The target was a DUF3343 domain-containing protein from the Cyanobacteriota/Melainabacteria group.

Target sequence: MFNNFRNNEGPQRMRIIITFETTHKVLAAEKALKSAKEKNFRFRPTPTPPGLTDSVCGMALEILNKEQKQLIVDFLTSQQIAPQGVFEVER

Starting antibody Fv, numbered sequentially along each chain: VH: EVQLVQSGPEVKKPGASIKVSCRASGYSIAYSEITWVRQAPGQGLEWMGWINMSSGKTNSAQKFQGRVTMTTDTSTSTAYMEVRSLRSDDTAVYYCARSRKGRIFNRGLDYWGQGTLVTVSS VL: DIVMTQSPLSLPVTLGQPASISCRSSRGLVNSHGFISLNWFQQRPGQSPRRLIHNASNRYSGVPDRFSGSGSRTDFTLKISRVEAEDVGVYYCMQALEGPYTFGQGTKVEIK

Backbone model:
Amino acid sequence: MFNNFRNNEGPQRMRIIITFETTHKVLAAEKALKSAKEKNFRFRPTPTPPGLTDSVCGMALEILNKEQKQLIVDFLTSQQIAPQGVFEVER
Amino acid sequence: EVQLVQSGPEVKKPGASIKVSCRASGYSIAYSEITWVRQAPGQGLEWMGWINMSSGKTNSAQKFQGRVTMTTDTSTSTAYMEVRSLRSDDTAVYYCARSRKGRIFNRGLDYWGQGTLVTVSS
Amino acid sequence: DIVMTQSPLSLPVTLGQPASISCRSSRGLVNSHGFISLNWFQQRPGQSPRRLIHNASNRYSGVPDRFSGSGSRTDFTLKISRVEAEDVGVYYCMQALEGPYTFGQGTKVEIK
């Protein structure tokens, strides 16, 4: 059960950041992911890394379990909460 | 507003070198790459390579390695691409385009410069 | 190198009618993250190319919804549901799965 909250992929501990066009979409995405309790999505809100997008939205979500990356994106898409982008960034 | 502004057209003789500039504005160059693509007259597009604007790291097509040097000046947010030992078949419009480091979808080319015509003739 | 093949190379169309452009790759374009490394660009006469679609089907912001992309693995299609005068130009697909990144030959769309 070690590191359920952190996936130690890659030598530099890369972060997976999901960005959205608006704060409303970030909050909706957070709510949808939390509501799907049986899926046990591991994520957290995080400030958008400066310069990552052209958007003025300063809030994003970080995927904490990298094995769930595609599942989270597919789920959000099914909920009509389309991500602006999905990024892999260095810590 | 995102803009990529390139240097003006040039005429060169075979054997000379050309250095094309691409000044980026309207966005932070963090996580930014500049990709170079050329288009010979009446022809399609040819990818040349990219440069990371922050680190200066490059990746280029093998066809151009040895003749093409890509550099950056972070103080002016400007990318440069130099082609040495020019030949007549290097006559083309040279474009710069923006891509993002770390974008998982792929390295899309979301904004393009106006192009720089380089004519190589004796 | 991954070869990208477009058809047709020339596509005369009637205003208000649909247009369809095919792009085929010599290898599958799904990357290690499960996304499709296939992009579409439009180049109007005398202009730089501009972005249209990434991930085979995802429109960029500001691209009209009459443009749609579809396809999987090696066979991809760009459709314009109702062609407008401003849609005249050359359309290119590009793979960005592995270097050197490669483009199709281009499809010239013109009003007949």

All structures and binding effects described here were predicted by computation, not measured in a laboratory.

## Step 1: heavy-chain R103K

Heavy-chain R103, in CDR-H3, lay against target F87. Its mutation to lysine was favored by the calculation, and the variant became the parent. K103 kept both the positive charge and the F87 contact, leaving the gain unexplained.

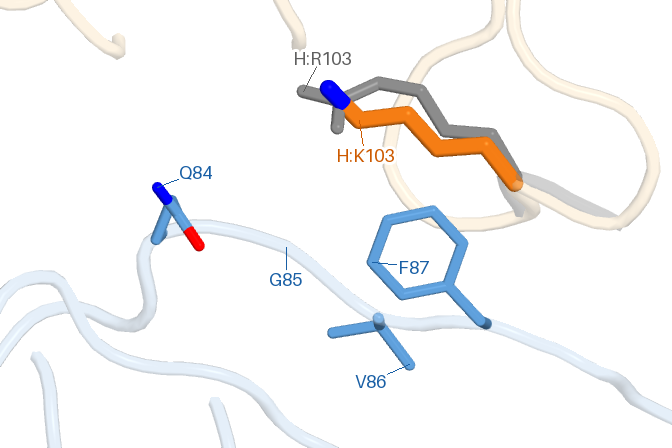
Heavy-chain R103K beside target Q84–F87, with the old side chain in gray, the new in orange and target residues in blue. Here and below, any dashes link polar atoms that lie close in one sampled model; the discussion ignores those that don't recur across predictions.

## Step 2: heavy-chain F105W, light-chain F35L

Heavy-chain F105 touched target V73, G85 and V86, forming a backbone hydrogen bond with V86, while light-chain F35 in CDR-L1 touched target Q70, V73 and V86. The pair was predicted to weaken binding and was discarded. The variant could not be placed reliably. Resizing two side chains that shared a hydrophobic patch may have spoiled their fit.

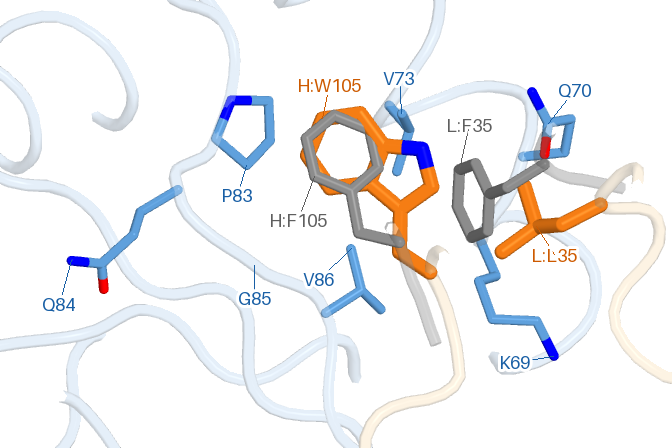
Heavy-chain F105W and light-chain F35L with target K69, Q70, V73 and P83–V86.

## Step 3: heavy-chain K103N/F105Y

Heavy-chain K103 rested on target F87, and heavy-chain F105 on target V73, G85 and V86. The double mutant was predicted to bind more tightly and became the parent. N103 retained F87 and added a hydrogen bond to the target V86 backbone. Y105 lost its own backbone bond but extended its packing to target P83. Either addition could have helped.

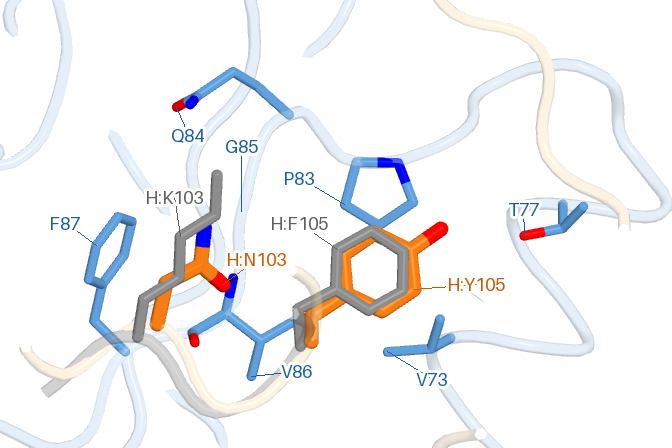
Heavy-chain K103N/F105Y with target V73, T77 and P83–F87.

## Step 4: heavy-chain Y31R/N103R

Heavy-chain Y31, in CDR-H1, contacted target G51 and L52, and heavy-chain N103 engaged target V86 and F87. The calculation strongly disfavored this pair, so the parent stood. The antibody shifted, with R31 bonding to the target P50 backbone and touching L52 and V89. R103 kept F87 but lacked the V86 hydrogen bond, a possible source of the penalty.

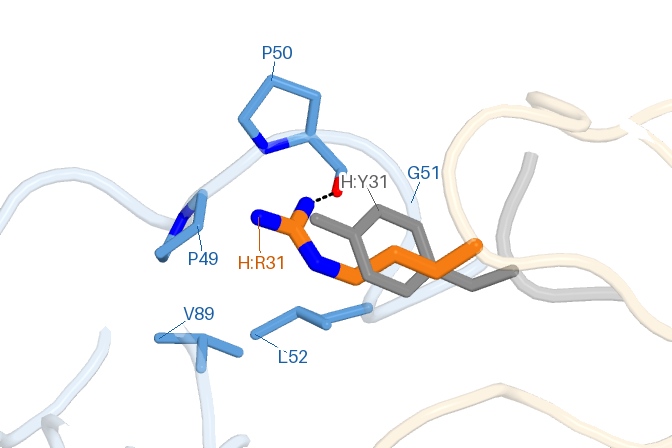
Heavy-chain Y31R with target P49–L52 and V89.

## Step 5: heavy-chain R100I, light-chain F35L

Heavy-chain R100, in CDR-H3, formed a salt bridge with target D54 and touched F87. Light-chain F35 covered target K69, Q70, V73 and V86. Predicted binding was much weaker, and neither mutation was kept. No dependable arrangement of the complex emerged, perhaps because a charge pair and an aromatic ring were removed together.

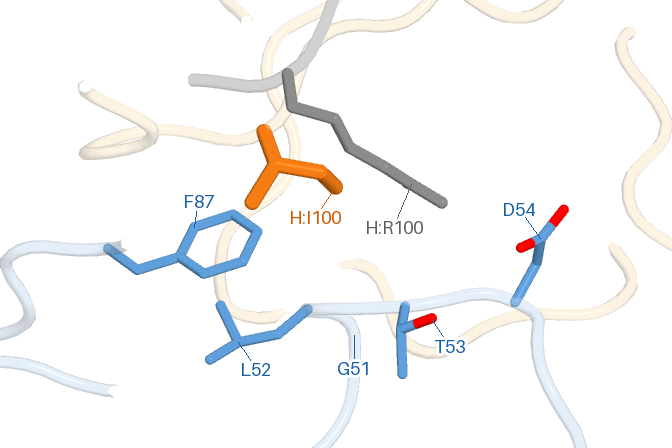
Heavy-chain R100I with target G51–D54 and F87.

## Step 6: heavy-chain R98P, light-chain G34D

Heavy-chain R98, at the base of CDR-H3, also paired with target D54, while the light-chain G34 backbone hydrogen-bonded to target Q70. These mutations were predicted to weaken binding and were dropped. P98 made no consistent contact, D34 only grazed Q70, and heavy-chain Y31 moved from target L52 to P50. The missing salt bridge was a plausible, though not isolated, cause.

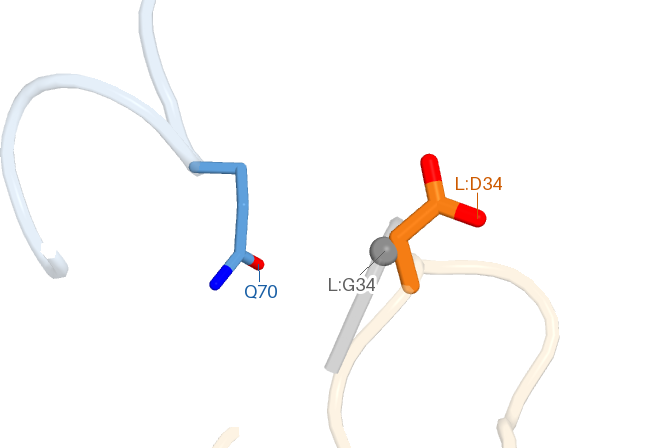
Light-chain G34D beside target Q70.

## Step 7: light-chain F35D

The light-chain F35 ring lay across target K69, Q70, V73 and V86. Aspartate here was strongly disfavored by the calculation and was rejected. D35 formed a salt bridge with target K69, which lost its hydrogen bond to light-chain H33. The new charge pair apparently could not replace the ring's packing on the two valines.

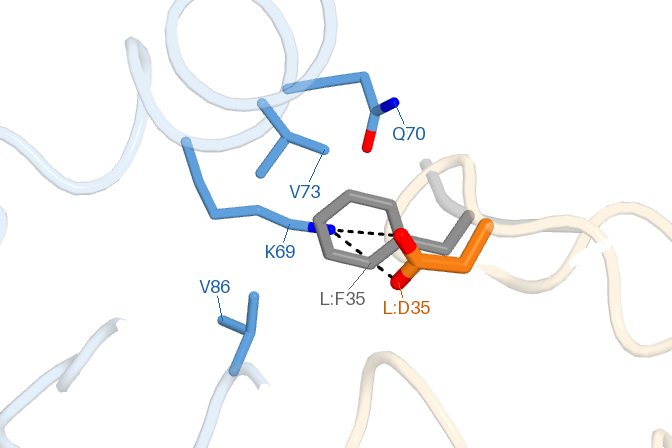
Light-chain F35D with target K69, Q70, V73 and V86.

## Step 8: heavy-chain Y27F, light-chain H33P

Heavy-chain Y27, in CDR-H1, brushed target D54, while light-chain H33 hydrogen-bonded to target K69 and touched E88. Predicted binding was essentially unchanged, and the parent was retained. F27 remained peripheral, and P33 only skimmed target K69 and Q70. The histidine's bond may have been dispensable, or offset by new contacts from heavy-chain S28 and R100 to target G51 and L52, respectively.

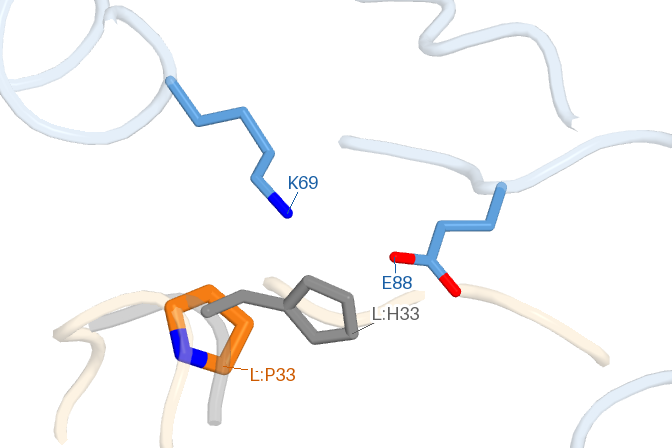
Light-chain H33P with target K69 and E88.

## Step 9: heavy-chain R98Y, light-chain G34V

In the parent, heavy-chain R98 paired with target D54 and light-chain G34 bonded to target Q70. The variant was predicted to bind far more weakly and was set aside. V34 packed against Q70, but Y98 found no lasting partner, and heavy-chain R100 also lost its salt bridge. Leaving D54 without either arginine probably contributed.

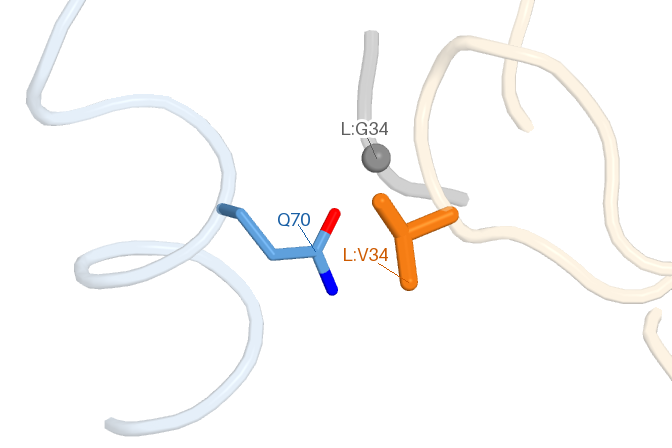
Light-chain G34V beside target Q70.

## Step 10: heavy-chain Y31F, light-chain G34S

Heavy-chain Y31 sat against target G51 and L52, and the light-chain G34 backbone engaged target Q70. The calculation showed no clear preference, so the parent remained. F31 touched target P50 and G51, heavy-chain R100 gained target L52 and T53, and S34 packed against Q70. Neither the tyrosine hydroxyl nor the glycine's hydrogen bond appeared essential.

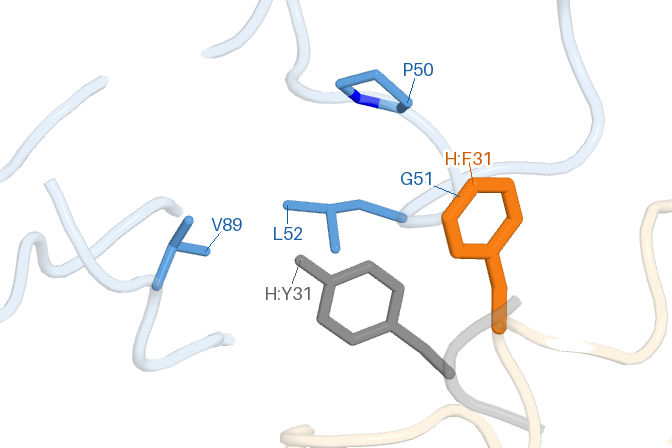
Heavy-chain Y31F with target P50–L52 and V89.

## Step 11: heavy-chain Y31R

Heavy-chain Y31, which contacted target G51 and L52, was now mutated alone. Predicted binding stayed about the same, and the mutation was not adopted. R31 touched the same two residues, its long side chain presumably standing in for the ring. The penalty in step 4 therefore pointed to heavy-chain N103R, alone or in combination.

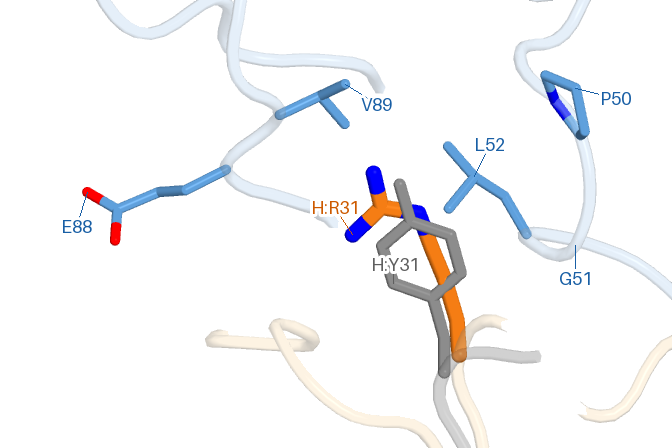
Heavy-chain Y31R with target P50–L52, E88 and V89.

## Step 12: heavy-chain R100L

Heavy-chain R100 contacted both target D54 and F87. Leucine in its place was predicted to weaken binding, leaving the parent unchanged. L100 preserved the F87 packing but could not form the salt bridge, suggesting that the charge mattered here.

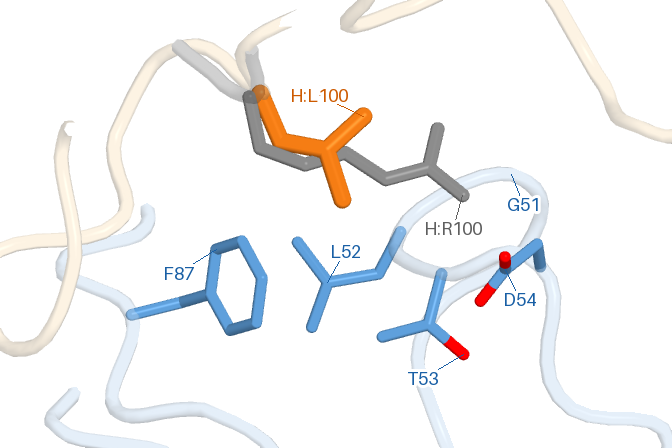
Heavy-chain R100L with target G51–D54 and F87.

## Step 13: heavy-chain N103D/Y105E

Heavy-chain N103 bonded to the target V86 backbone and touched F87, while heavy-chain Y105 spanned target V73, P83, G85 and V86. The calculation disfavored the pair, which was not carried forward. The antibody settled differently, with D103 touching only F87 and E105 only V86. Aspartate lacks asparagine's side-chain hydrogen-bond donor, and glutamate probably suited the nonpolar patch poorly.

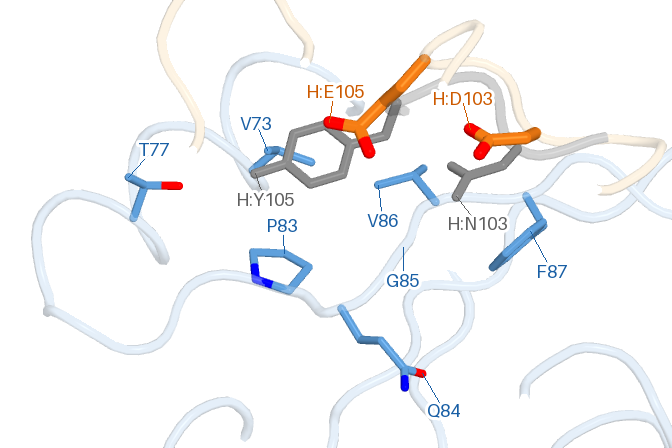
Heavy-chain N103D/Y105E with target V73, T77 and P83–F87.

## Step 14: heavy-chain G102L/N103Y

Heavy-chain G102 made a backbone-to-backbone hydrogen bond with target E88, and neighboring N103 engaged target V86 and F87. This variant was predicted to bind much more weakly and was discarded. Its position on the target was uncertain. Two larger side chains may have crowded CDR-H3 where it ran along the target strand.

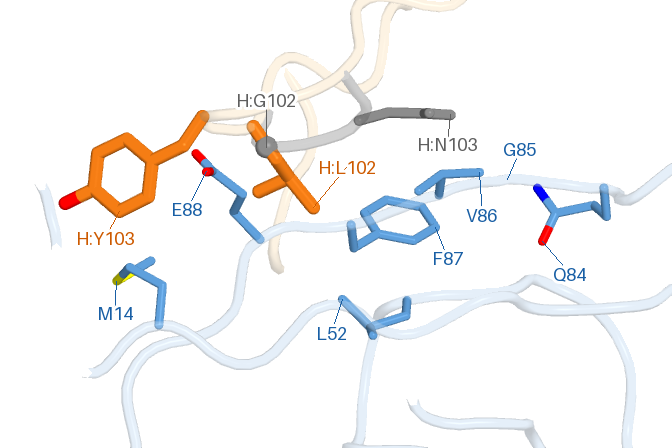
Heavy-chain G102L/N103Y laid onto the parent's pose, with target M14, L52 and Q84–E88.

## Step 15: heavy-chain S28N, light-chain N58T

Heavy-chain S28 in CDR-H1 and light-chain N58 in CDR-L2 made only glancing contacts, with target G51 and T77, respectively. The mutations were predicted to strengthen binding, and both were kept. N28 had no persistent contact, and T58 merely brushed target T77 and A82. Elsewhere, heavy-chain R100 gained target L52 and T53, heavy-chain Y31 exchanged L52 for P50, and heavy-chain G102 lost its bond to target E88. These contacts offered no clear explanation.

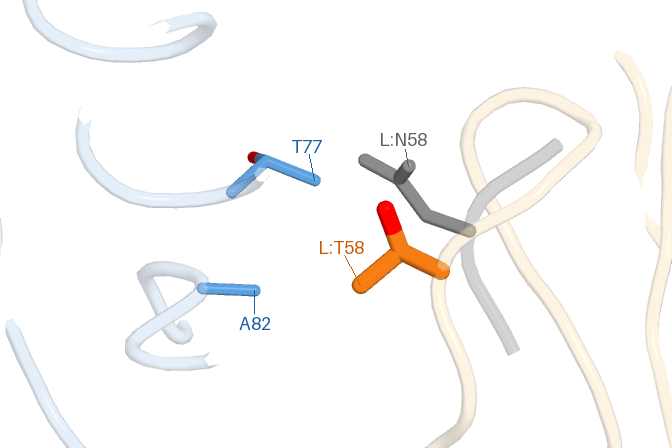
Light-chain N58T with target T77 and A82.

## Final design and target preferences

The best design carried heavy-chain S28N/R103N/F105Y and light-chain N58T. It was predicted to bind far more tightly than the starting antibody, with moderate confidence in the modelled interface.

Final sequence: VH: EVQLVQSGPEVKKPGASIKVSCRASGYNIAYSEITWVRQAPGQGLEWMGWINMSSGKTNSAQKFQGRVTMTTDTSTSTAYMEVRSLRSDDTAVYYCARSRKGNIYNRGLDYWGQGTLVTVSS VL: DIVMTQSPLSLPVTLGQPASISCRSSRGLVNSHGFISLNWFQQRPGQSPRRLIHNASTRYSGVPDRFSGSGSRTDFTLKISRVEAEDVGVYYCMQALEGPYTFGQGTKVEIK

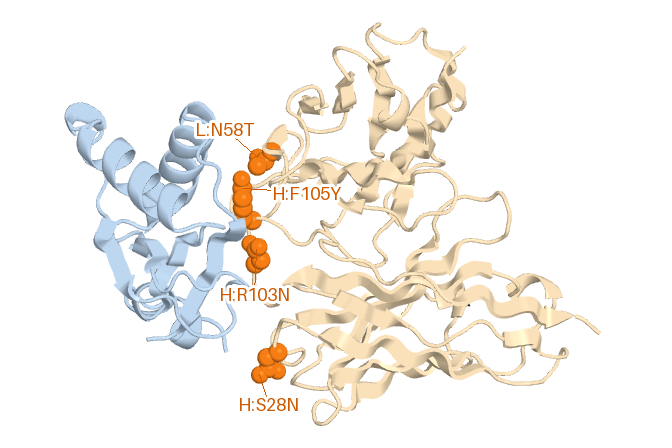
The final complex, with the target in pale blue, the antibody in pale orange and side chains differing from the start as orange spheres.

The predictions favored a binder that engaged three features. Along the target Q84–E88 strand, heavy-chain I104 paired with the V86 backbone, and the compact, neutral amide of heavy-chain N103 bonded to the backbones of Q84 and V86. Over target V73 and V86, the calculation preferred aromatic rings, supplied by heavy-chain Y105 and light-chain F35. At target D54, it favored positive charge from heavy-chain R98 and R100. Heavy-chain positions 27 and 31 and light-chain positions 33 and 34 tolerated some substitutions.

The predictions argued against acidic residues over the valines, uncharged replacements for the two arginines, and bulky residues at heavy-chain positions 102 and 103. Of these, only light-chain F35D and heavy-chain R100L were tested singly against their parent, so the other warnings rested mainly on paired mutations.